Designing a nanobody against a bacterial ribosomal subunit interface protein

This site poses a problem of mixed charge. Acidic and basic side chains lie close together on helices, alongside tyrosines and a leucine, so a binder that approaches one charge risks meeting its opposite as well.

The target, a bacterial ribosomal subunit interface protein, has this sequence: MNIIVSTDHNIEGSAELNTYIESSLSENFERFKGALTRIEVHISDKNGKKAGGSDKHCLLEARVANHQPIVVSHDAETVYKAIDTASDKLLRALDNMAGKMTNHTSPKDLYVEEPSELDEDDI

The starting nanobody, which is the initial working design, is: EVQLVESGGGLVQPGGSLRLSCVGSGRTFSSYSVGWYRQAPGQEPEFLARIYKPGGTEYADSVKGRFTISRDLAKSTVYLQMDYLKPEDTAVYYCNADSAYYGEDAWGQGTQVTVSS

The predicted pose of the binder on its target:
Amino acid sequence: MNIIVSTDHNIEGSAELNTYIESSLSENFERFKGALTRIEVHISDKNGKKAGGSDKHCLLEARVANHQPIVVSHDAETVYKAIDTASDKLLRALDNMAGKMTNHTSPKDLYVEEPSELDEDDI
Amino acid sequence: EVQLVESGGGLVQPGGSLRLSCVGSGRTFSSYSVGWYRQAPGQEPEFLARIYKPGGTEYADSVKGRFTISRDLAKSTVYLQMDYLKPEDTAVYYCNADSAYYGEDAWGQGTQVTVSS
């Protein structure tokens, strides 16, 4: 699974921040590695100012084999929180997709491999 | 829904230490970010620290260097180690578990910390 991090010019990415993002997404989405080819991460500061509110924006775009991309986003006061919440939204979207596939729908276009069983590792 | 129980509060002298525990039950605690907050009488709630699902931590400037958040996922427990306590740290301390995956924002009942000679 490939993780591409892109930050707005208002948020200069540090190597430390990029490493945190890559590590956290790799761990959070490990159980989907058979279906996910790429996650693109876009971090921005919507206000461009030092102050205030929920001005950090995280957008995640997941490229899923033989499926339309899944896009989620969240605004928060910090980049850490924005990523955490957006990741939860993406996890839920991916689980919903996997559940739909196990409801006797065989996607003909899941070319690399069929979901052989329920692809779940949580309860 | 996750259920949270705080413990470890009590009376301590200035300069002393306490370790608070937040025990979760119900859902798997590893699916939540967990934070600590406090509220003194007549004041607004104050964020102290949070540990995120991948293990990243965040601290308020007011407690950085004195408080340490940690977790033991096998015991479904998050800790707040509080060192060099001051009378200004006197408050009710609350644990919060948050998950947008489950749509949950759960709070414990709080544990009293009193720093006084």

All structures and binding effects here come from computation, not experiment. Mutations are always in the nanobody, numbered sequentially along its chain rather than by an antibody scheme.

What does S99R, in CDR3, do to the starting design?

Prediction: It is expected to hurt badly. Ser99 only grazes the target's Asp88, and with arginine there the complex cannot be modelled reliably. Bulk may outweigh any attraction to the aspartate.

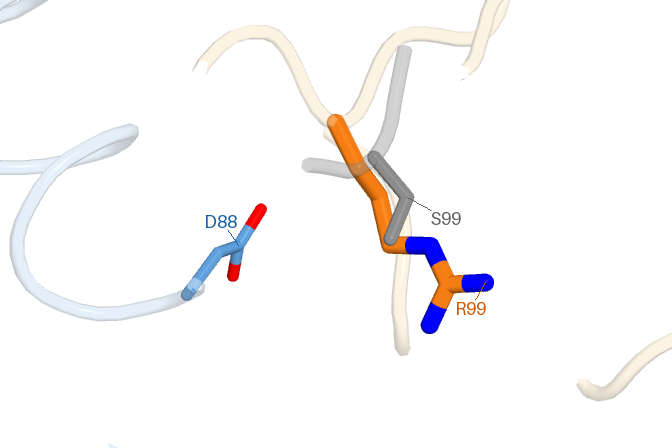
S99R overlaid on the earlier pose near Asp88, with the old side chain gray, the new one orange and target residues blue. In every panel, a dashed line is a polar contact in that particular model; a bond that most other predictions lack is treated as absent in the text.

How do Y52W and K53R, both in CDR2, fare together?

Prediction: Predicted affinity falls steeply. Tyr52 rests against the target's Tyr80, Lys81 and Asp84, while Lys53 forms salt bridges with its Asp84 and Asp88. The variant has no dependable pose. Both replacements keep the general chemistry but are larger, so either may fit poorly.

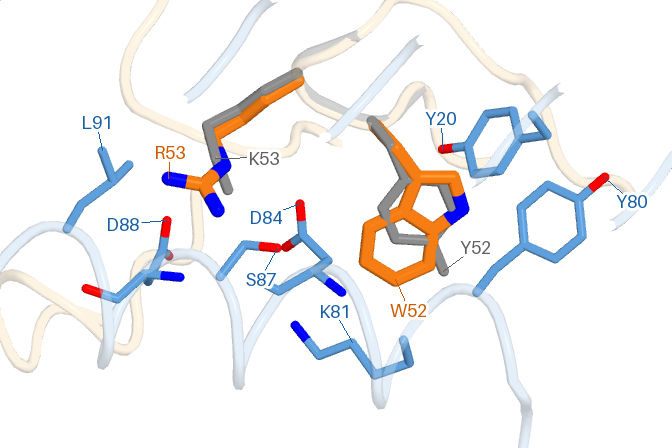
Y52W and K53R overlaid on the earlier pose near target Tyr80, Lys81, Asp84 and Asp88.

What follows from P54Q with G56A, also in CDR2?

Prediction: The pair is predicted to boost binding and enters the working design. Pro54 lies against the target's Tyr20 and Ser24. Glutamine keeps the Ser24 contact and hydrogen-bonds to target Tyr20 and Asn28. Where Gly56 only brushes Tyr20, alanine's methyl meets both it and target Tyr80. Either mutation could be responsible.

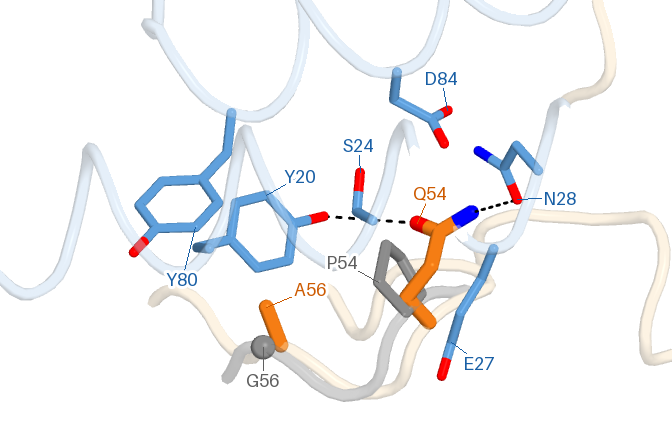
P54Q and G56A with target Tyr20, Ser24, Asn28 and Tyr80.

What happens with S99N in CDR3?

Prediction: This design is expected to be a stronger binder, and Asn99 is kept. Like serine, it hardly meets the target's Asp88, so its own contacts do not explain the result. Elsewhere, nanobody Tyr37 and Phe47 engage target Glu77, and nanobody Asp98 hydrogen-bonds to target Thr85. Nanobody Ala56 and Tyr101 lose their packing against target Tyr20 and Asp88, respectively.

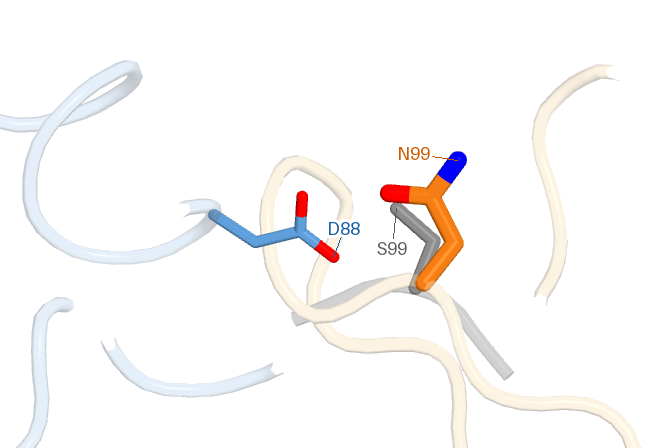
S99N beside target Asp88.

How does G103K, further along CDR3, compare?

Prediction: Predicted affinity is about level, so Gly103 stays. Glycine has no lasting contact with the target. Lysine lies against the target's Arg92, but repulsion between their positive charges may cancel the benefit.

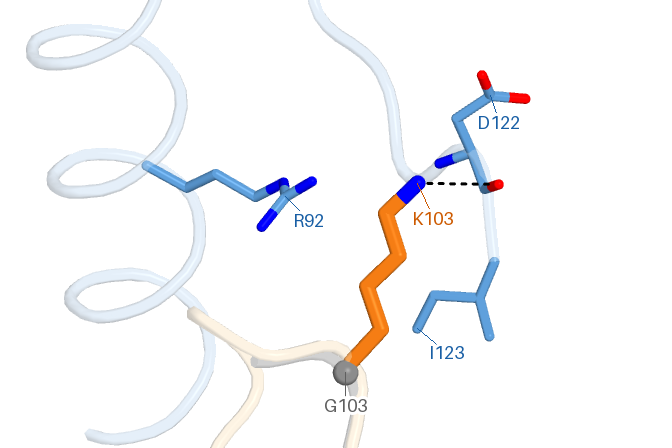
G103K with target Arg92, Asp122 and Ile123.

What does N99Y do in CDR3?

Prediction: The result is a large predicted loss. Tyrosine, like asparagine, only skims the target's Asp88, so the contacts offer no explanation. Taken with arginine, it suggests that this position tolerates large side chains poorly.

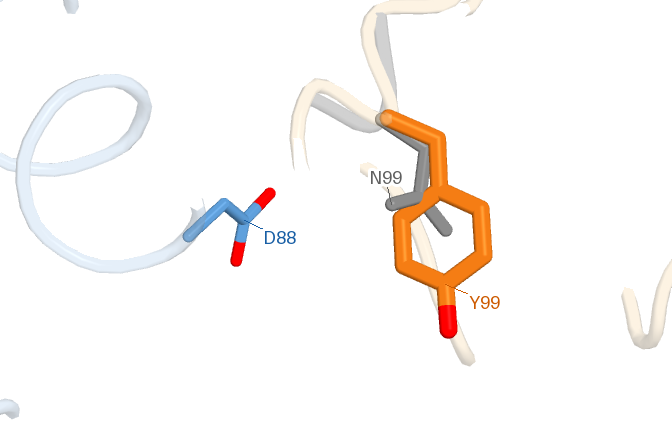
N99Y beside target Asp88.

What comes of pairing S33Y in CDR1 with E58L in CDR2?

Prediction: Together they are predicted to diminish binding greatly. Ser33 scarcely reaches the target's Asp84, while Glu58 hydrogen-bonds to target Thr78 and lies against it and Tyr80. No reliable pose emerges for the variant. Leucine cannot make that hydrogen bond, and tyrosine may crowd the interface.

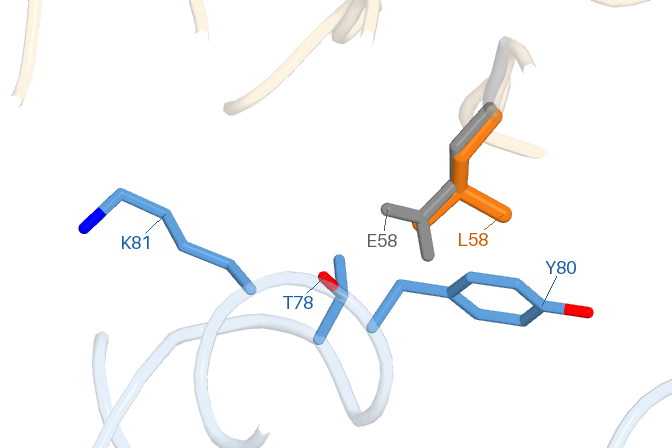
E58L overlaid on the earlier pose near target Thr78, Tyr80 and Lys81.

How does CDR2 respond to Y52T with K53I?

Prediction: This is expected to be a far weaker binder. Tyr52 covers the target's Tyr80, Lys81 and Asp84 and hydrogen-bonds to the Lys81 backbone, while Lys53 pairs with target Asp84 and Asp88. The variant cannot be placed with confidence, plausibly because threonine lacks the ring's reach and isoleucine has no charge.

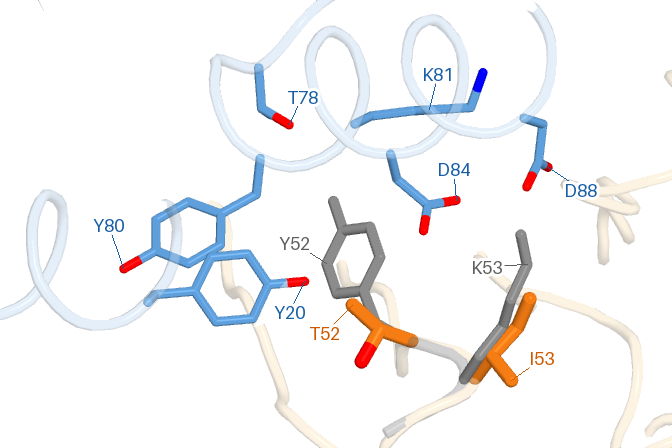
Y52T and K53I overlaid on the earlier pose near target Tyr80, Lys81, Asp84 and Asp88.

What is the effect of S33T, A56F and N96R, one in each CDR?

Prediction: They bring a predicted gain, and all three join the working design. Unlike serine, Thr33 hydrogen-bonds to the target's Asp84 and packs against its Lys81. Phe56 sets a ring against target Tyr20 and Tyr80, where alanine by now only brushes Tyr20. Arg96 just reaches target Glu77, while asparagine has no steady partner.

Elsewhere, nanobody Arg50 gains a salt bridge to Glu77 and escapes the like charge of Lys81. Nanobody Gln54 regains a hydrogen bond to Tyr20, while nanobody Asp98 loses its bond to target Thr85. No single mutation can be credited.

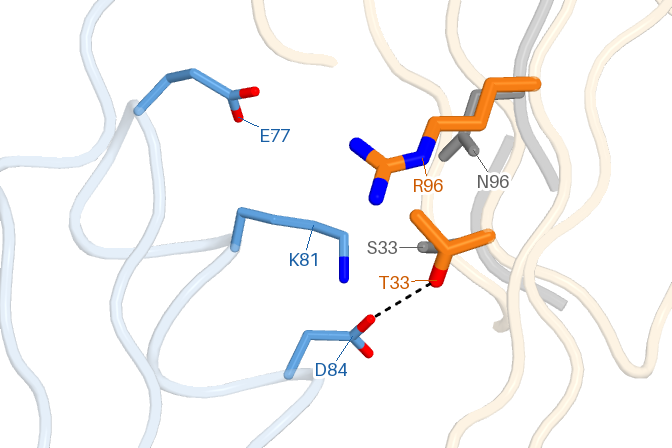
S33T and N96R with target Glu77, Lys81 and Asp84.

What does K53P do in CDR2?

Prediction: Predicted affinity falls sharply. Proline gives up lysine's salt bridges to the target's Asp84 and Asp88 and finds no stable contact. The pose shifts, and nanobody Ala100 loses its backbone hydrogen bond to Asp88. The lysine probably anchors the loop, though proline's rigidity may also matter.

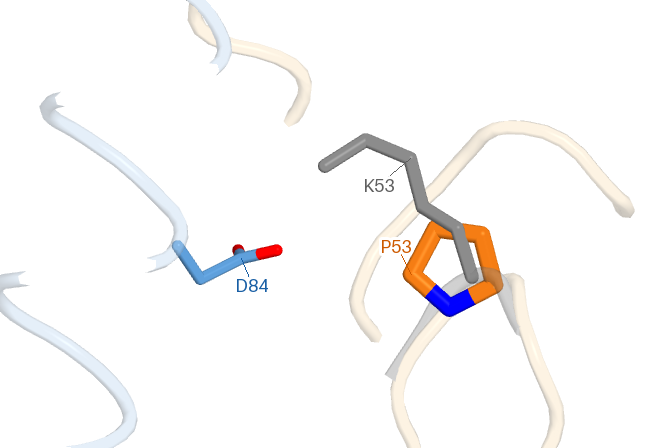
K53P near target Asp84, with the old binder overlaid on the new pose.

How does Y101R, in CDR3, turn out?

Prediction: Binding is predicted to be much the same, and Tyr101 stays. Tyrosine lies along the target's Leu91, Arg92 and Asp95, hydrogen-bonding to Asp95. Arginine packs against target Asp88, Leu91 and Arg92 and forms a salt bridge with Asp95. It also nears the target's positive Arg31, and nanobody Gln54 loses its bond to target Tyr20, so the changes may cancel.

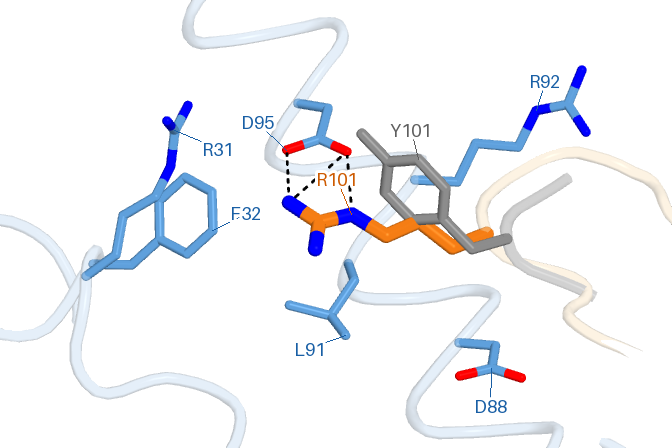
Y101R with target Arg31, Asp88, Leu91, Arg92 and Asp95.

What about R50F in CDR2?

Prediction: Little change in affinity is expected, and Arg50 remains. Arginine forms a salt bridge with the target's Glu77, hydrogen-bonds to its Thr78 and packs against its Lys81. Phenylalanine keeps only the packing, and nanobody Gln54 again loses its bond to target Tyr20. A broad ring against lysine's hydrocarbon chain may compensate.

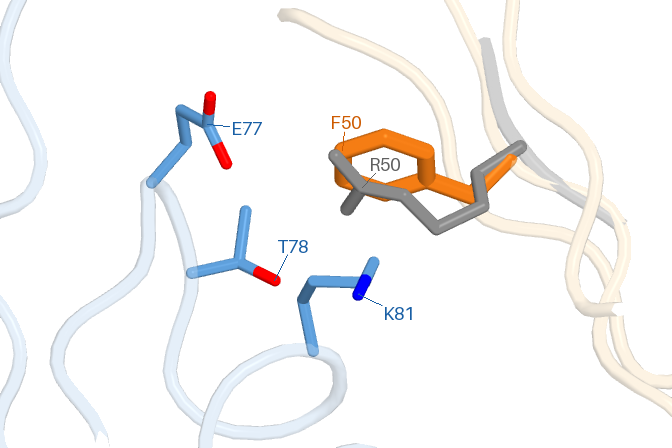
R50F near target Glu77, Thr78 and Lys81, with the old binder overlaid on the new pose.

How do R50K in CDR2 and A100I in CDR3 fare?

Prediction: A heavy loss is predicted. Arg50 engages the target's Glu77, Thr78 and Lys81, and Ala100 sits against target Asp88, bonding to it through the backbone. The variant yields no trustworthy pose. Branched isoleucine may not fit there, but the lysine could also contribute.

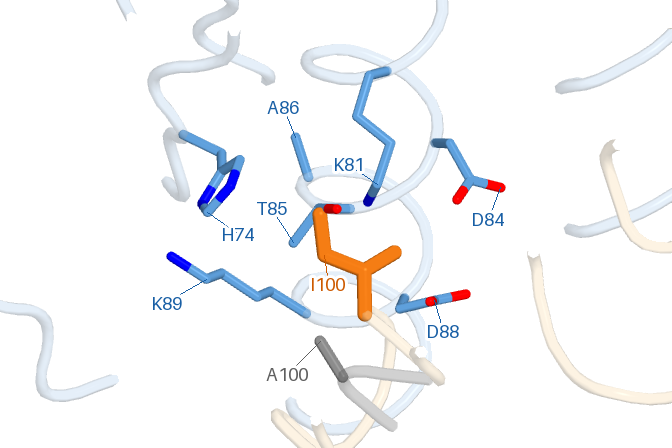
A100I overlaid on the earlier pose near target Asp84, Thr85, Asp88 and Lys89.

What does R50Q do in CDR2?

Prediction: It is expected to hurt. Glutamine still touches the target's Lys81 but loses arginine's links to its Glu77 and Thr78. Phenylalanine loses those too, so the difference may be glutamine's smaller nonpolar surface.

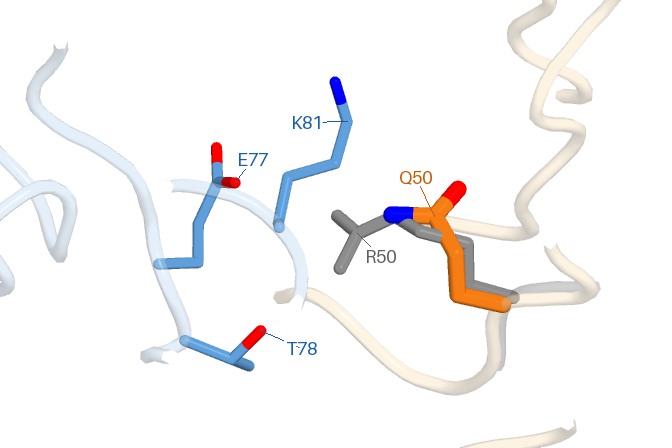
R50Q with target Glu77, Thr78 and Lys81.

What results from Y52E in CDR2 with A100W and Y102R in CDR3?

Prediction: The combination is predicted to diminish binding severely, and its pose is uncertain. Glutamate replaces the ring covering the target's Tyr80, Lys81 and Asp84, and may repel that aspartate. Tryptophan may crowd target Asp88, where alanine sits closely. Tyr102 has no regular contact to lose, though the three effects cannot be separated.

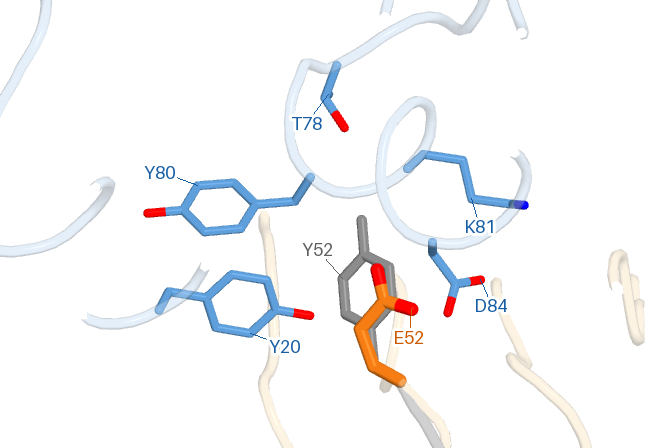
Y52E overlaid on the earlier pose near target Tyr80, Lys81 and Asp84.

How does CDR3 respond to Y101I with Y102M?

Prediction: Predicted affinity falls. Ile101 packs against the target's Asp88 and Leu91 but gives up tyrosine's contacts with its Arg92 and Asp95, including the hydrogen bond. Met102 only grazes Arg92, where Tyr102 has no steady contact. The shorter, nonpolar side chain at 101 is a plausible cause.

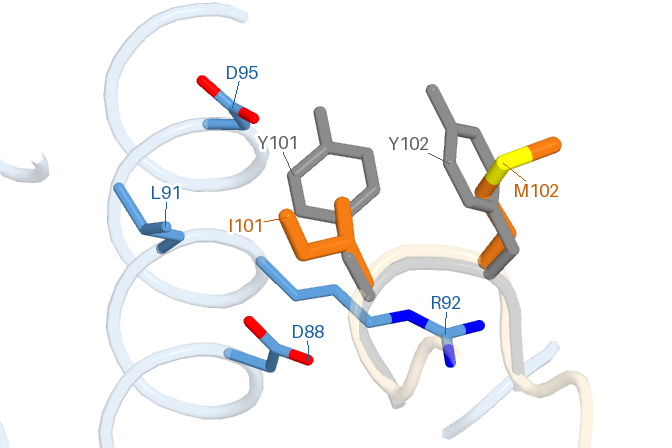
Y101I and Y102M with target Asp88, Leu91, Arg92 and Asp95.

The best design overall carries S33T, P54Q, G56F (by way of alanine), N96R and S99N. It has a confidently modelled interface and is expected to be a much stronger binder than the start.

Its sequence is: EVQLVESGGGLVQPGGSLRLSCVGSGRTFSSYTVGWYRQAPGQEPEFLARIYKQGFTEYADSVKGRFTISRDLAKSTVYLQMDYLKPEDTAVYYCRADNAYYGEDAWGQGTQVTVSS

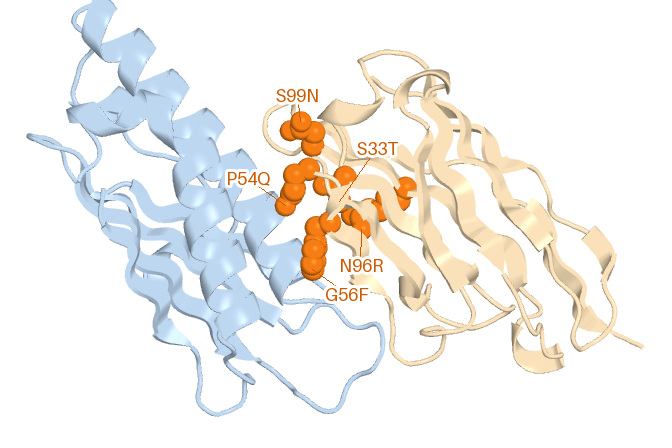
The final complex, with the target pale blue, the binder pale orange and side chains that differ from the start as orange spheres.

The predictions favor an interface centered on CDR2. Nanobody Lys53 supplies a positive charge for target Asp84 and Asp88, while the rings of nanobody Tyr52 and Phe56 cover target Tyr20, Tyr80 and Lys81. Around them, the nanobody's polar Thr33, Gln54 and Glu58 hydrogen-bond to target Asp84, Tyr20 and Thr78, respectively, and framework Tyr37 and Phe47 meet target Glu77. Nanobody position 50 accepts arginine or phenylalanine, and position 101 suits tyrosine or arginine, both able to reach target Asp95.

The predictions argue against large side chains at nanobody position 99, where asparagine does best, and against proline at 53 or glutamine at 50. Replacing nanobody Tyr52 or enlarging Ala100 also looks risky, although that evidence comes only from combined mutations.